User: What surface does this antibody Fv cover on zebrafish TBCC domain-containing protein 1?

Target: PPGSRLVLMSQVCKQTLAKDSEKLNDVNIKLHRCSEAFIYLLSPLWSVTLDKCRNSTLVLGPVRTSVHIQSCENVRVVCVAGRLTIGGSFNCTIHSLTPTRPLLLPGNASLTLGPFHTQYPTLEDHMASAGLAVVPNLWNQPLLFGV

Starting Fv: VH: QVQLVQSGAEVKKPGASVKVSCKASGYTFTRYAMNWMRQAPGQGLEWMGSISPIFGTEKYADKFQGRVTFTLDTSISTAYMELSRLRSDDTAVYYCARDYGYFKWEFDYWGQGTLVTVSS VL: DVVMTQSPLSLPVTLGQPASISCRSSQSLVRSDGKTYLHWYLQKPGQSPQLLIYKVSNRDSGVPDRFSGSGSGTDFTLKISRVEAEDVGVYYCMQGEFHPYTFGQGTKLEIK

Backbone model:
């Protein structure tokens, strides 16, 4: 069932990890303590959490629910997501397409927000399967909470 | 069928820059990453980095960070490698190679190589 | 950086005899998903390198079945069951798991 599985990717270091398997469809992803990594998860995903990652680049297929970026440093994220939440993160760049206002929690510094700029052959099909095919992009309208 | 044709040999002085081209044919250029390697005379192979046209991401080996730039011209299916502030130990044959699939590091087709000689 | 160490560095072989090349990595190349990104290339005299074996044991298209690869973890082997004249050149192992991607020093195969 969609959103029922969790895949943990912990301590991916100095590697490129690229996955486009249908086995990742509608999966919850947690990326934990990854460093100096390039991670490409090119499937329609249910949710993604980046926790304590540093010096890394993440390119995500469309995420139906939410992308949470927490306690990250020097990380570049490219995503299409229903919701985007960022907290406790330093010197990160997020290029997104999201129909909700990005939520900025306490503890952030030196964040750069930009519009989604990536494409791959199956992106439009993945956006449709994640319910994000025809949505406005609110990347530039962040909402501050708890600051 | 799949072919990577590189630009010709170059002779450069220390401190100059060189730009090597790699023209691809026989496949959909934007679906594969392009990698660059070099081989100093009598030495082994050294990976310099890669560029992915589909994701717009460049990756450079730390040794070359700050001196090398990879670019693409997708309209003519051509990849470029520019190496600046050349030193004599940059003398090498430079190769482009296609990455089989998405970043699988299975370099299935290579260019013919471009000799770059750096001498004072 | 992951260091790839090949042995031997020079391999003179009598035509028709088997040959074996060892490649050792300074750290394990096995991920939790069970895939190992260890590849073998041949550079014939005056030519660009060409892929022989990918992911330890898979022959590239057009590579004769006298070439085989094996190994796991840190220890990998390329075998040629019966060396032919066209097999002369330098063989490189390469790891595509950790940045920067690295090659072994090369093994020069020559006919005695």
């Amino acid at each position: 069932p969609p959103g029922s599985r969790l895949v943990l990717m912990s301590q991916v270091c100095k590697q490129t990890l690229a996955k486009d398997s249908e086995k990742l469809n509608d999966v919850n992803i947690k990326l934990h303590r990854c460093s100096e990594a390039f991670i490409y998860l090119l499937s329609p995903l249910w949710s993604v959490t980046l926790d304590k990652c540093r010096n890394s680049t993440l390119v995500l297929g469309p995420v139906r629910t939410s992308v949470h970026i927490q306690s990250c440093e020097n990380v570049r994220v490219v995503c299409v997501a229903g919701r985007l939440t960022i907290g406790g993160s330093f010197n990160c760049t997020i290029h997104s397409l999201t129909p909700t206002r990005p939520l900025l929690l306490p503890g952030n510094a030196s964040l750069t927000l930009g519009p989604f700029h990536t494409q791959y052959p199956t992106l439009e099909d993945h956006m449709a399967s994640a319910g994000l095919a025809v949505v406005p992009n609110l990347w530039n309208q962040p909402l501050l909470f708890g600051v | 069928q799949v072919q990577l044709v590189q630009s010709g040999a170059e002779v450069k002085k220390p401190g100059a820059s060189v730009k090597v081209s790699c023209k691809a044919s026989g496949y959909t250029f934007t679906r594969y990453a392009m990698n660059w390697m070099r081989q100093a005379p009598g030495q082994g192979l050294e990976w310099m980095g890669s560029i992915s046209p589909i994701f717009g991401t460049e990756k450079y080996a730390d040794k070359f960070q700050g001196r090398v730039t990879f670019t693409l011209d997708t309209s003519i299916s051509t990849a470029y490698m520019e190496l600046s502030r050349l030193r004599s130990d940059d003398t090498a044959v430079y190769y482009c190679a296609r990455d089989y699939g998405y970043f699988k590091w299975e370099f299935d087709y290579w260019g013919q190589g471009t000799l770059v000689t750096v001498s004072s | 950086d992951v260091v790839m160490t090949q042995s031997p560095l020079s391999l003179p072989v009598t035509l028709g005899q088997p040959a074996s090349i060892s490649c050792r990595s300074s750290q394990s190349l096995v991920r939790s998903d069970g895939k190992t990104y260890l590849h073998w290339y041949l550079q014939k005299p005056g030519q660009s390198p060409q892929l022989l074996i990918y992911k330890v044991s898979n022959r590239d298209s057009g590579v004769p079945d006298r070439f085989s690869g094996s190994g796991s973890g840190t220890d990998f082997t390329l075998k040629i069951s019966r060396v032919e004249a066209e097999d002369v050149g330098v063989y490189y192992c390469m790891q595509g798991e950790f940045h920067p991607y690295t090659f072994g020093q090369g093994t020069k195969l020559e006919i005695k």

Advisor: It covers a patch of strands and nearby loops. VH lies over the target's Phe38, Tyr40, Leu42 and Val59, while VL mainly meets the more polar stretch from Lys14 to Lys19. Numbering is sequential along each chain, with no antibody scheme. All structures and binding effects here are computed, not measured. The best design so far serves as the template for each variant.

User: VH Lys59 rests against target Phe38, and VL Phe98 against target Gln15. Does changing VH lysine 59 to phenylalanine and VL phenylalanine 98 to histidine improve binding?

Advisor: No, it is predicted to bind worse. No reliable pose emerges, so neither replacement can be singled out. The start remains the template.

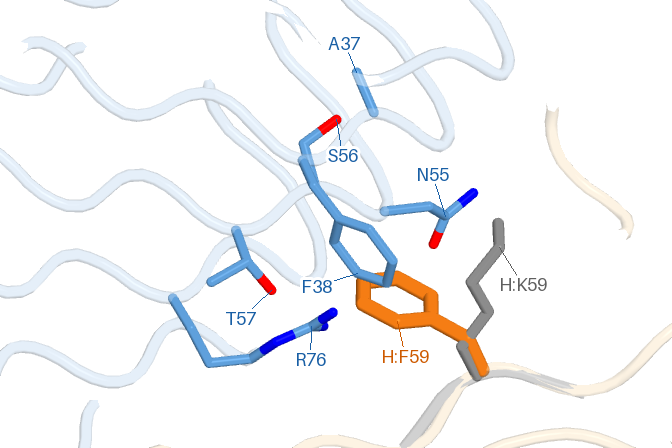
VH lysine 59 to phenylalanine is superposed near target Phe38 and Arg76, with the old side chain gray, the new orange and target residues blue. Dashes in these pictures mark polar contacts in a single prediction; the text goes by what most predictions agree on, which may be fewer bonds.

User: VH Phe55 touches target Tyr40, Leu42, Val59, Thr118 and Tyr120; VH Phe103 touches target Thr16 and Tyr40. Label VH phenylalanine 55 to tyrosine plus VH phenylalanine 103 to serine as gain, loss or neutral.

Advisor: A predicted loss, so the template stays. The binder's placement is uncertain, though making two nonpolar contact residues more polar may weaken their packing.

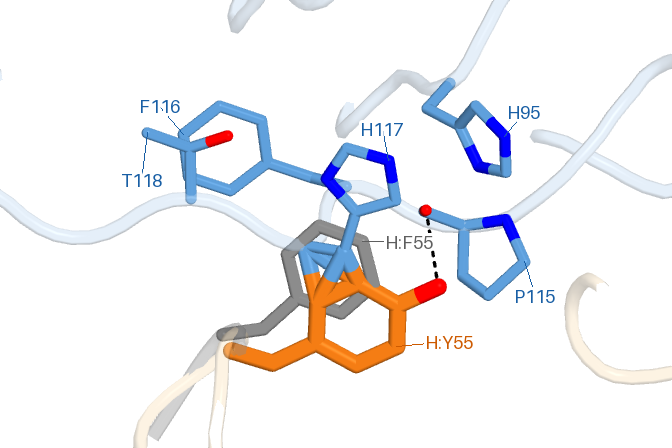
VH phenylalanine 55 to tyrosine is superposed near target His95, Phe116 and His117.

User: VH Ser50 has no steady contact, and VL Phe98 touches target Gln15. With VH serine 50 to tryptophan and VL phenylalanine 98 to tyrosine, does the binder hold on as well?

Advisor: Yes, and even better, the prediction says. This becomes the template. VH Trp50 reaches target Phe38, VL Tyr98 stays against target Gln15, and VH Ile54 picks up target Gln119. The large indole plausibly fills space that serine leaves empty, but either replacement could contribute.

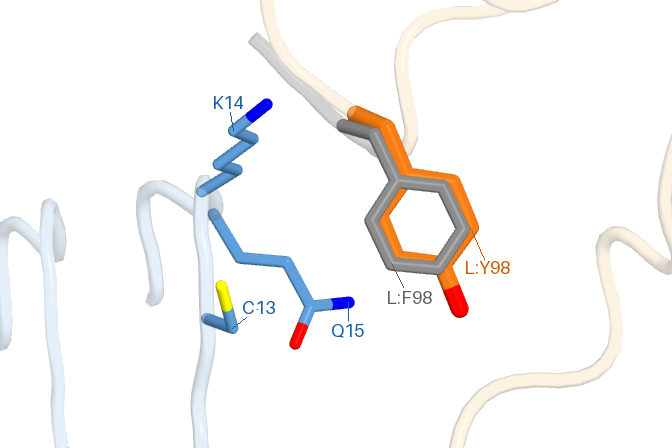
VL phenylalanine 98 to tyrosine is shown beside target Cys13, Lys14 and Gln15.

User: VH Trp50 now covers target Phe38, and VH Phe55 the patch around target Leu42. Indicate whether VH tryptophan 50 to serine with VH phenylalanine 55 to isoleucine raises, lowers or preserves binding.

Advisor: It lowers predicted binding sharply, and the template stands. There is no dependable structure, but removing two aromatic side chains probably strips away much of the hydrophobic contact.

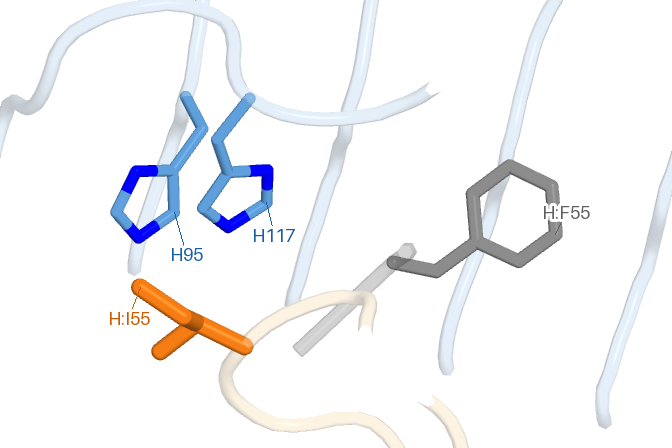
VH phenylalanine 55 to isoleucine is superposed near target His95 and His117.

User: VL Glu97, in CDR-L3, hydrogen-bonds to target Gln15. Changing VL glutamate 97 to serine would impair recognition. True?

Advisor: Not true; modelled recognition stays about steady, and the template is kept. Serine only grazes target Lys14 and Gln15. VL Arg31 and Ser32 gain hydrogen bonds to target Thr16 and Gln15, while VH Phe55 loses target Val59 and Thr118, so the changes may cancel.

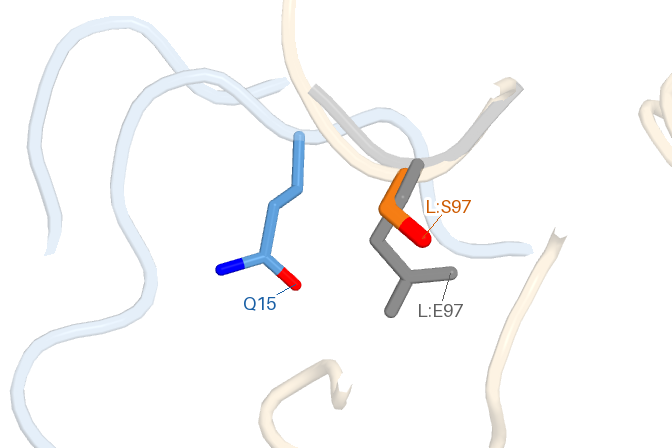
VL glutamate 97 to serine is shown with target Gln15.

User: VL Tyr98 lies against target Gln15. Does VL tyrosine 98 to arginine make it bind better?

Advisor: No, computed binding is worse, so tyrosine stays. The pose is unresolved, but a flexible, charged chain may cover that glutamine less well than a flat ring.

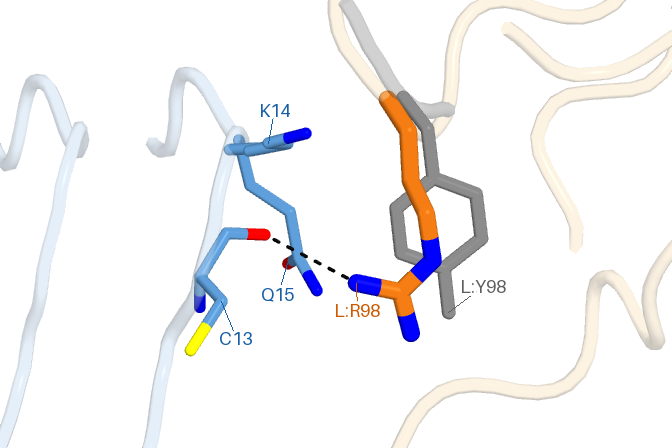
VL tyrosine 98 to arginine appears beside target Cys13, Lys14 and Gln15.

User: VH Phe55, in CDR-H2, contacts target Tyr40, Leu42, Val59 and Thr118. Is VH phenylalanine 55 to valine a gain, a loss or neutral?

Advisor: A loss in predicted binding, leaving the template unchanged. Valine touches target Val59, Val78 and Thr118 but misses Tyr40 and Leu42, and VL His99 comes off target Phe38. Being nonpolar seems insufficient here without the ring's reach.

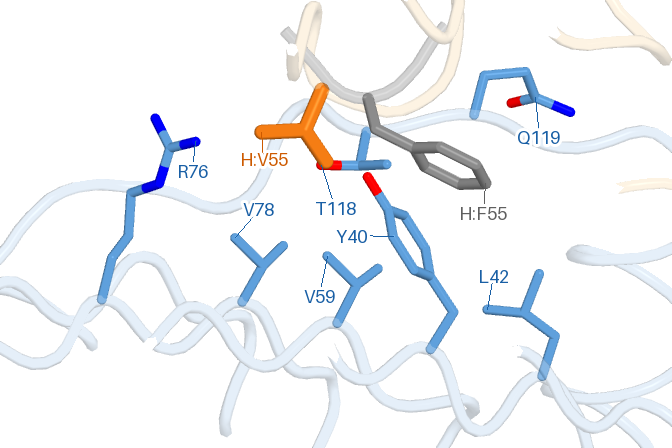
VH phenylalanine 55 to valine is shown among target Tyr40, Leu42, Val59, Val78 and Thr118.

User: VL Glu97 still bonds to target Gln15. Does the variant with VL glutamate 97 to threonine hold on as well?

Advisor: Yes, and it is expected to hold better, making it the template. Threonine only brushes target Lys14 and Gln15, but VL Arg31 bonds to the target's Thr16 backbone and VL Ser32 to target Gln15. Serine at 97 allows similar bonds without a gain. The difference may be that this variant also engages the VL Ser32 side chain and keeps the VH Phe55 contacts.

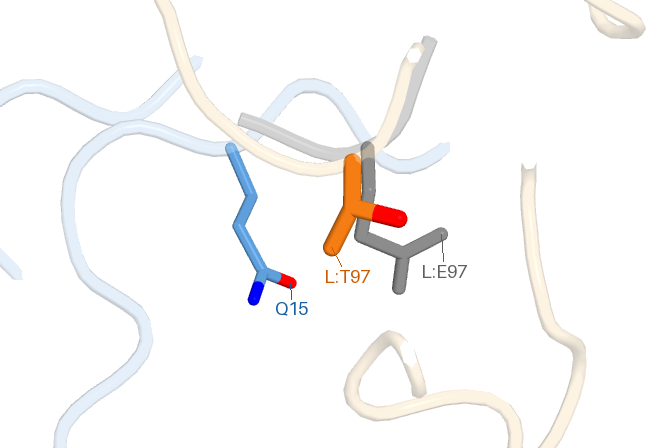
VL glutamate 97 to threonine is shown with target Gln15.

User: VH Phe103 now skims target Ala18. VL Arg31 lies along target Gln15 and Leu17 and bonds to the Thr16 backbone. Does VH phenylalanine 103 to isoleucine with VL arginine 31 to tyrosine raise, lower or preserve binding?

Advisor: It greatly lowers computed binding, and neither replacement is kept. Tyrosine might fit poorly against that strand, but with two changes and no trustworthy pose, the cause stays open.

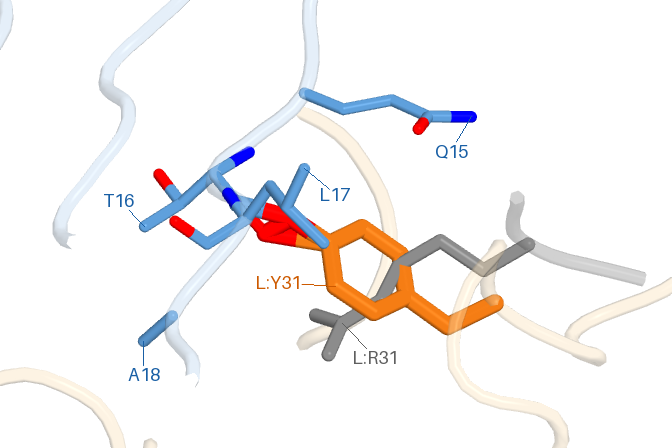
VL arginine 31 to tyrosine appears along target Gln15 through Ala18.

User: Given those same arginine contacts, VL arginine 31 to threonine alone would impair recognition. True?

Advisor: True, though the predicted impairment is slight. The template stays. Threonine scarcely reaches target Gln15 and Leu17, the backbone bond disappears, and VL Ser32 loses its bonds to Gln15. A salt bridge gained between VL Asp33 and target Lys19 may soften the loss.

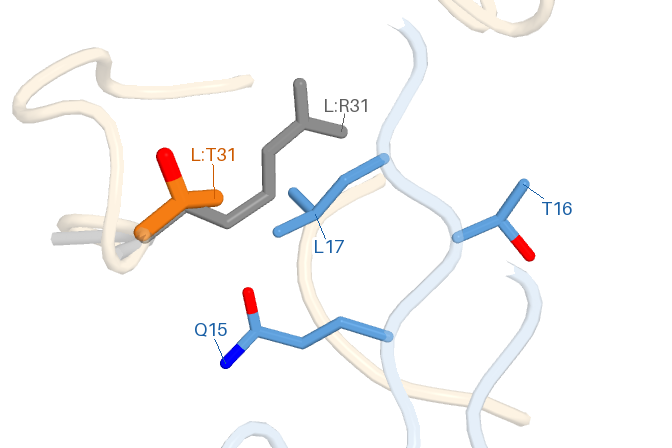
VL arginine 31 to threonine is shown beside target Gln15, Thr16 and Leu17.

User: VL His99 contacts target Lys14, Gln15 and Phe38, bonding to the Lys14 backbone and to Thr16. VL Arg31 still holds the Gln15 to Leu17 strand. Does VL arginine 31 to histidine plus VL histidine 99 to tyrosine improve binding?

Advisor: Yes, predicted binding goes up, and both enter the template. VL His31 reproduces arginine's contacts, while VL Tyr99 keeps nearly all of histidine's. The rings may fit more snugly, but the contacts do not explain the gain or show which replacement supplies it.

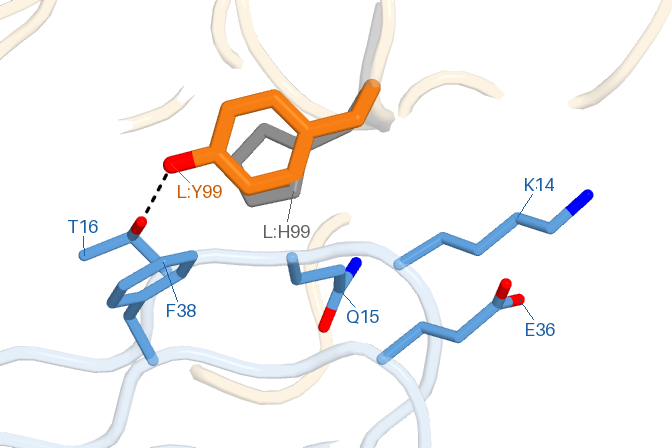
VL histidine 99 to tyrosine is shown among target Lys14, Gln15, Thr16 and Phe38.

User: VH Phe55 still meets target Tyr40, Leu42, Val59 and Thr118. Label VH phenylalanine 55 to tyrosine alone as gain, loss or neutral.

Advisor: Neutral in the prediction, so phenylalanine stays. Tyrosine gives up target Val59 and Thr118 but retains Tyr40 and Leu42, which valine misses, suggesting those matter most. It also hints that serine at VH 103 drives the earlier paired loss, although the template differs.

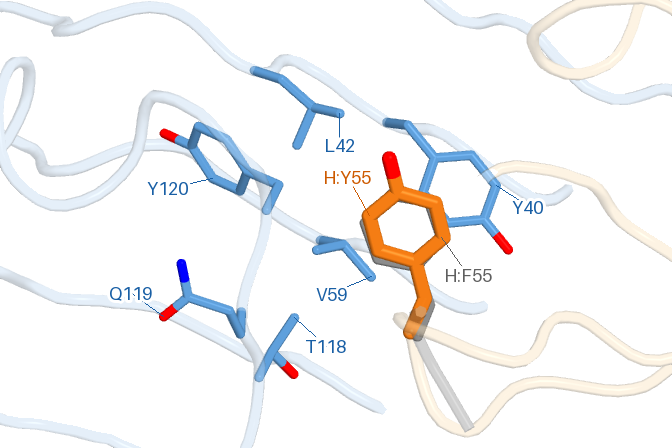
VH phenylalanine 55 to tyrosine appears among target Tyr40, Leu42, Val59 and Thr118.

User: VH Arg31 touches target Pro121; VL His31 touches target Gln15 and Leu17 and bonds to the Thr16 backbone. With VH arginine 31 to glutamate and VL histidine 31 to serine, does it hold on as well?

Advisor: No, it is modelled to hold less well, and the template stands. Glutamate hardly meets target Pro121. Serine bonds to target Gln15 but lacks histidine's packing and backbone bond. Either loss of contact could be responsible.

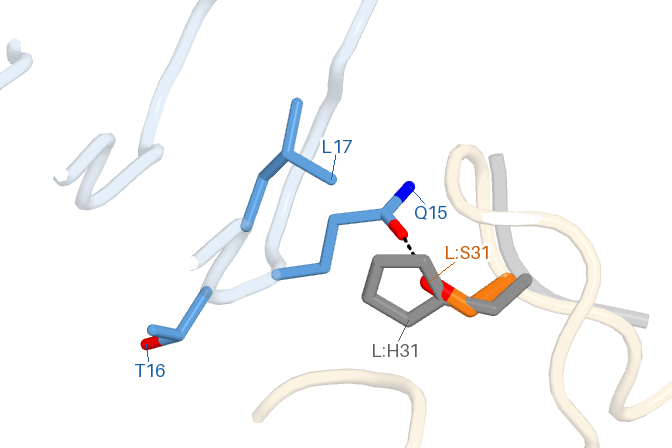
VL histidine 31 to serine is shown beside target Gln15, Thr16 and Leu17.

User: VH Thr57 hydrogen-bonds to target Tyr40, and VH Phe103 sits against target Thr16 and Tyr40 in this template. Indicate whether VH threonine 57 to aspartate with VH phenylalanine 103 to valine raises, lowers or preserves binding.

Advisor: It raises predicted binding, and both are carried forward. Aspartate keeps the bond to target Tyr40, touches Phe38 and forms a salt bridge with Arg76, while valine settles against target Ala18. Pairing charges beside the hydrophobic patch is a plausible benefit, though no variant isolates it.

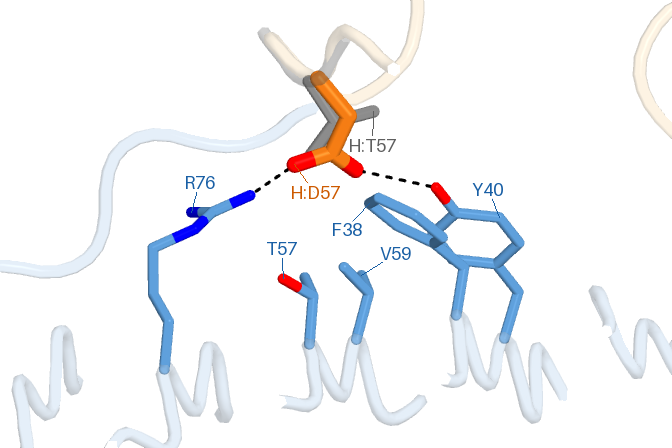
VH threonine 57 to aspartate is shown with target Phe38, Tyr40 and Arg76.

User: Which design is best overall?

Advisor: That latest variant, predicted to bind far better than the start. It carries VH Trp50, Asp57 and Val103, with VL His31, Thr97, Tyr98 and Tyr99.

Sequence: VH: QVQLVQSGAEVKKPGASVKVSCKASGYTFTRYAMNWMRQAPGQGLEWMGWISPIFGDEKYADKFQGRVTFTLDTSISTAYMELSRLRSDDTAVYYCARDYGYVKWEFDYWGQGTLVTVSS VL: DVVMTQSPLSLPVTLGQPASISCRSSQSLVHSDGKTYLHWYLQKPGQSPQLLIYKVSNRDSGVPDRFSGSGSGTDFTLKISRVEAEDVGVYYCMQGTYYPYTFGQGTKLEIK

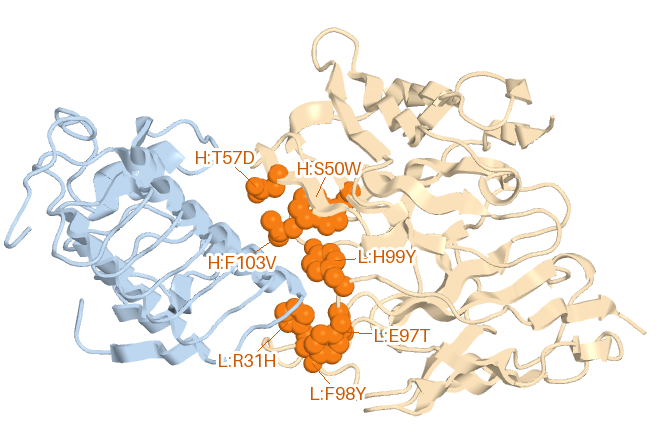
The whole complex shows the target in pale blue and the binder in pale orange, with side chains that differ from the start as orange spheres.

User: What does this target want from a binder?

Advisor: On the hydrophobic patch, the predictions favor phenylalanine or tyrosine at VH 55, reaching target Tyr40 and Leu42. Paired replacements also support tryptophan at VH 50 against target Phe38, aspartate at VH 57 facing target Arg76, and a nonpolar residue at VH 103, where valine suffices.

Along target Lys14 to Leu17, they favor histidine or arginine at VL 31 to reach the backbone, threonine at VL 97, and aromatic rings at VL 98 and 99. They argue against small aliphatic residues at VH 55, arginine at VL 98 and, more mildly, short side chains at VL 31.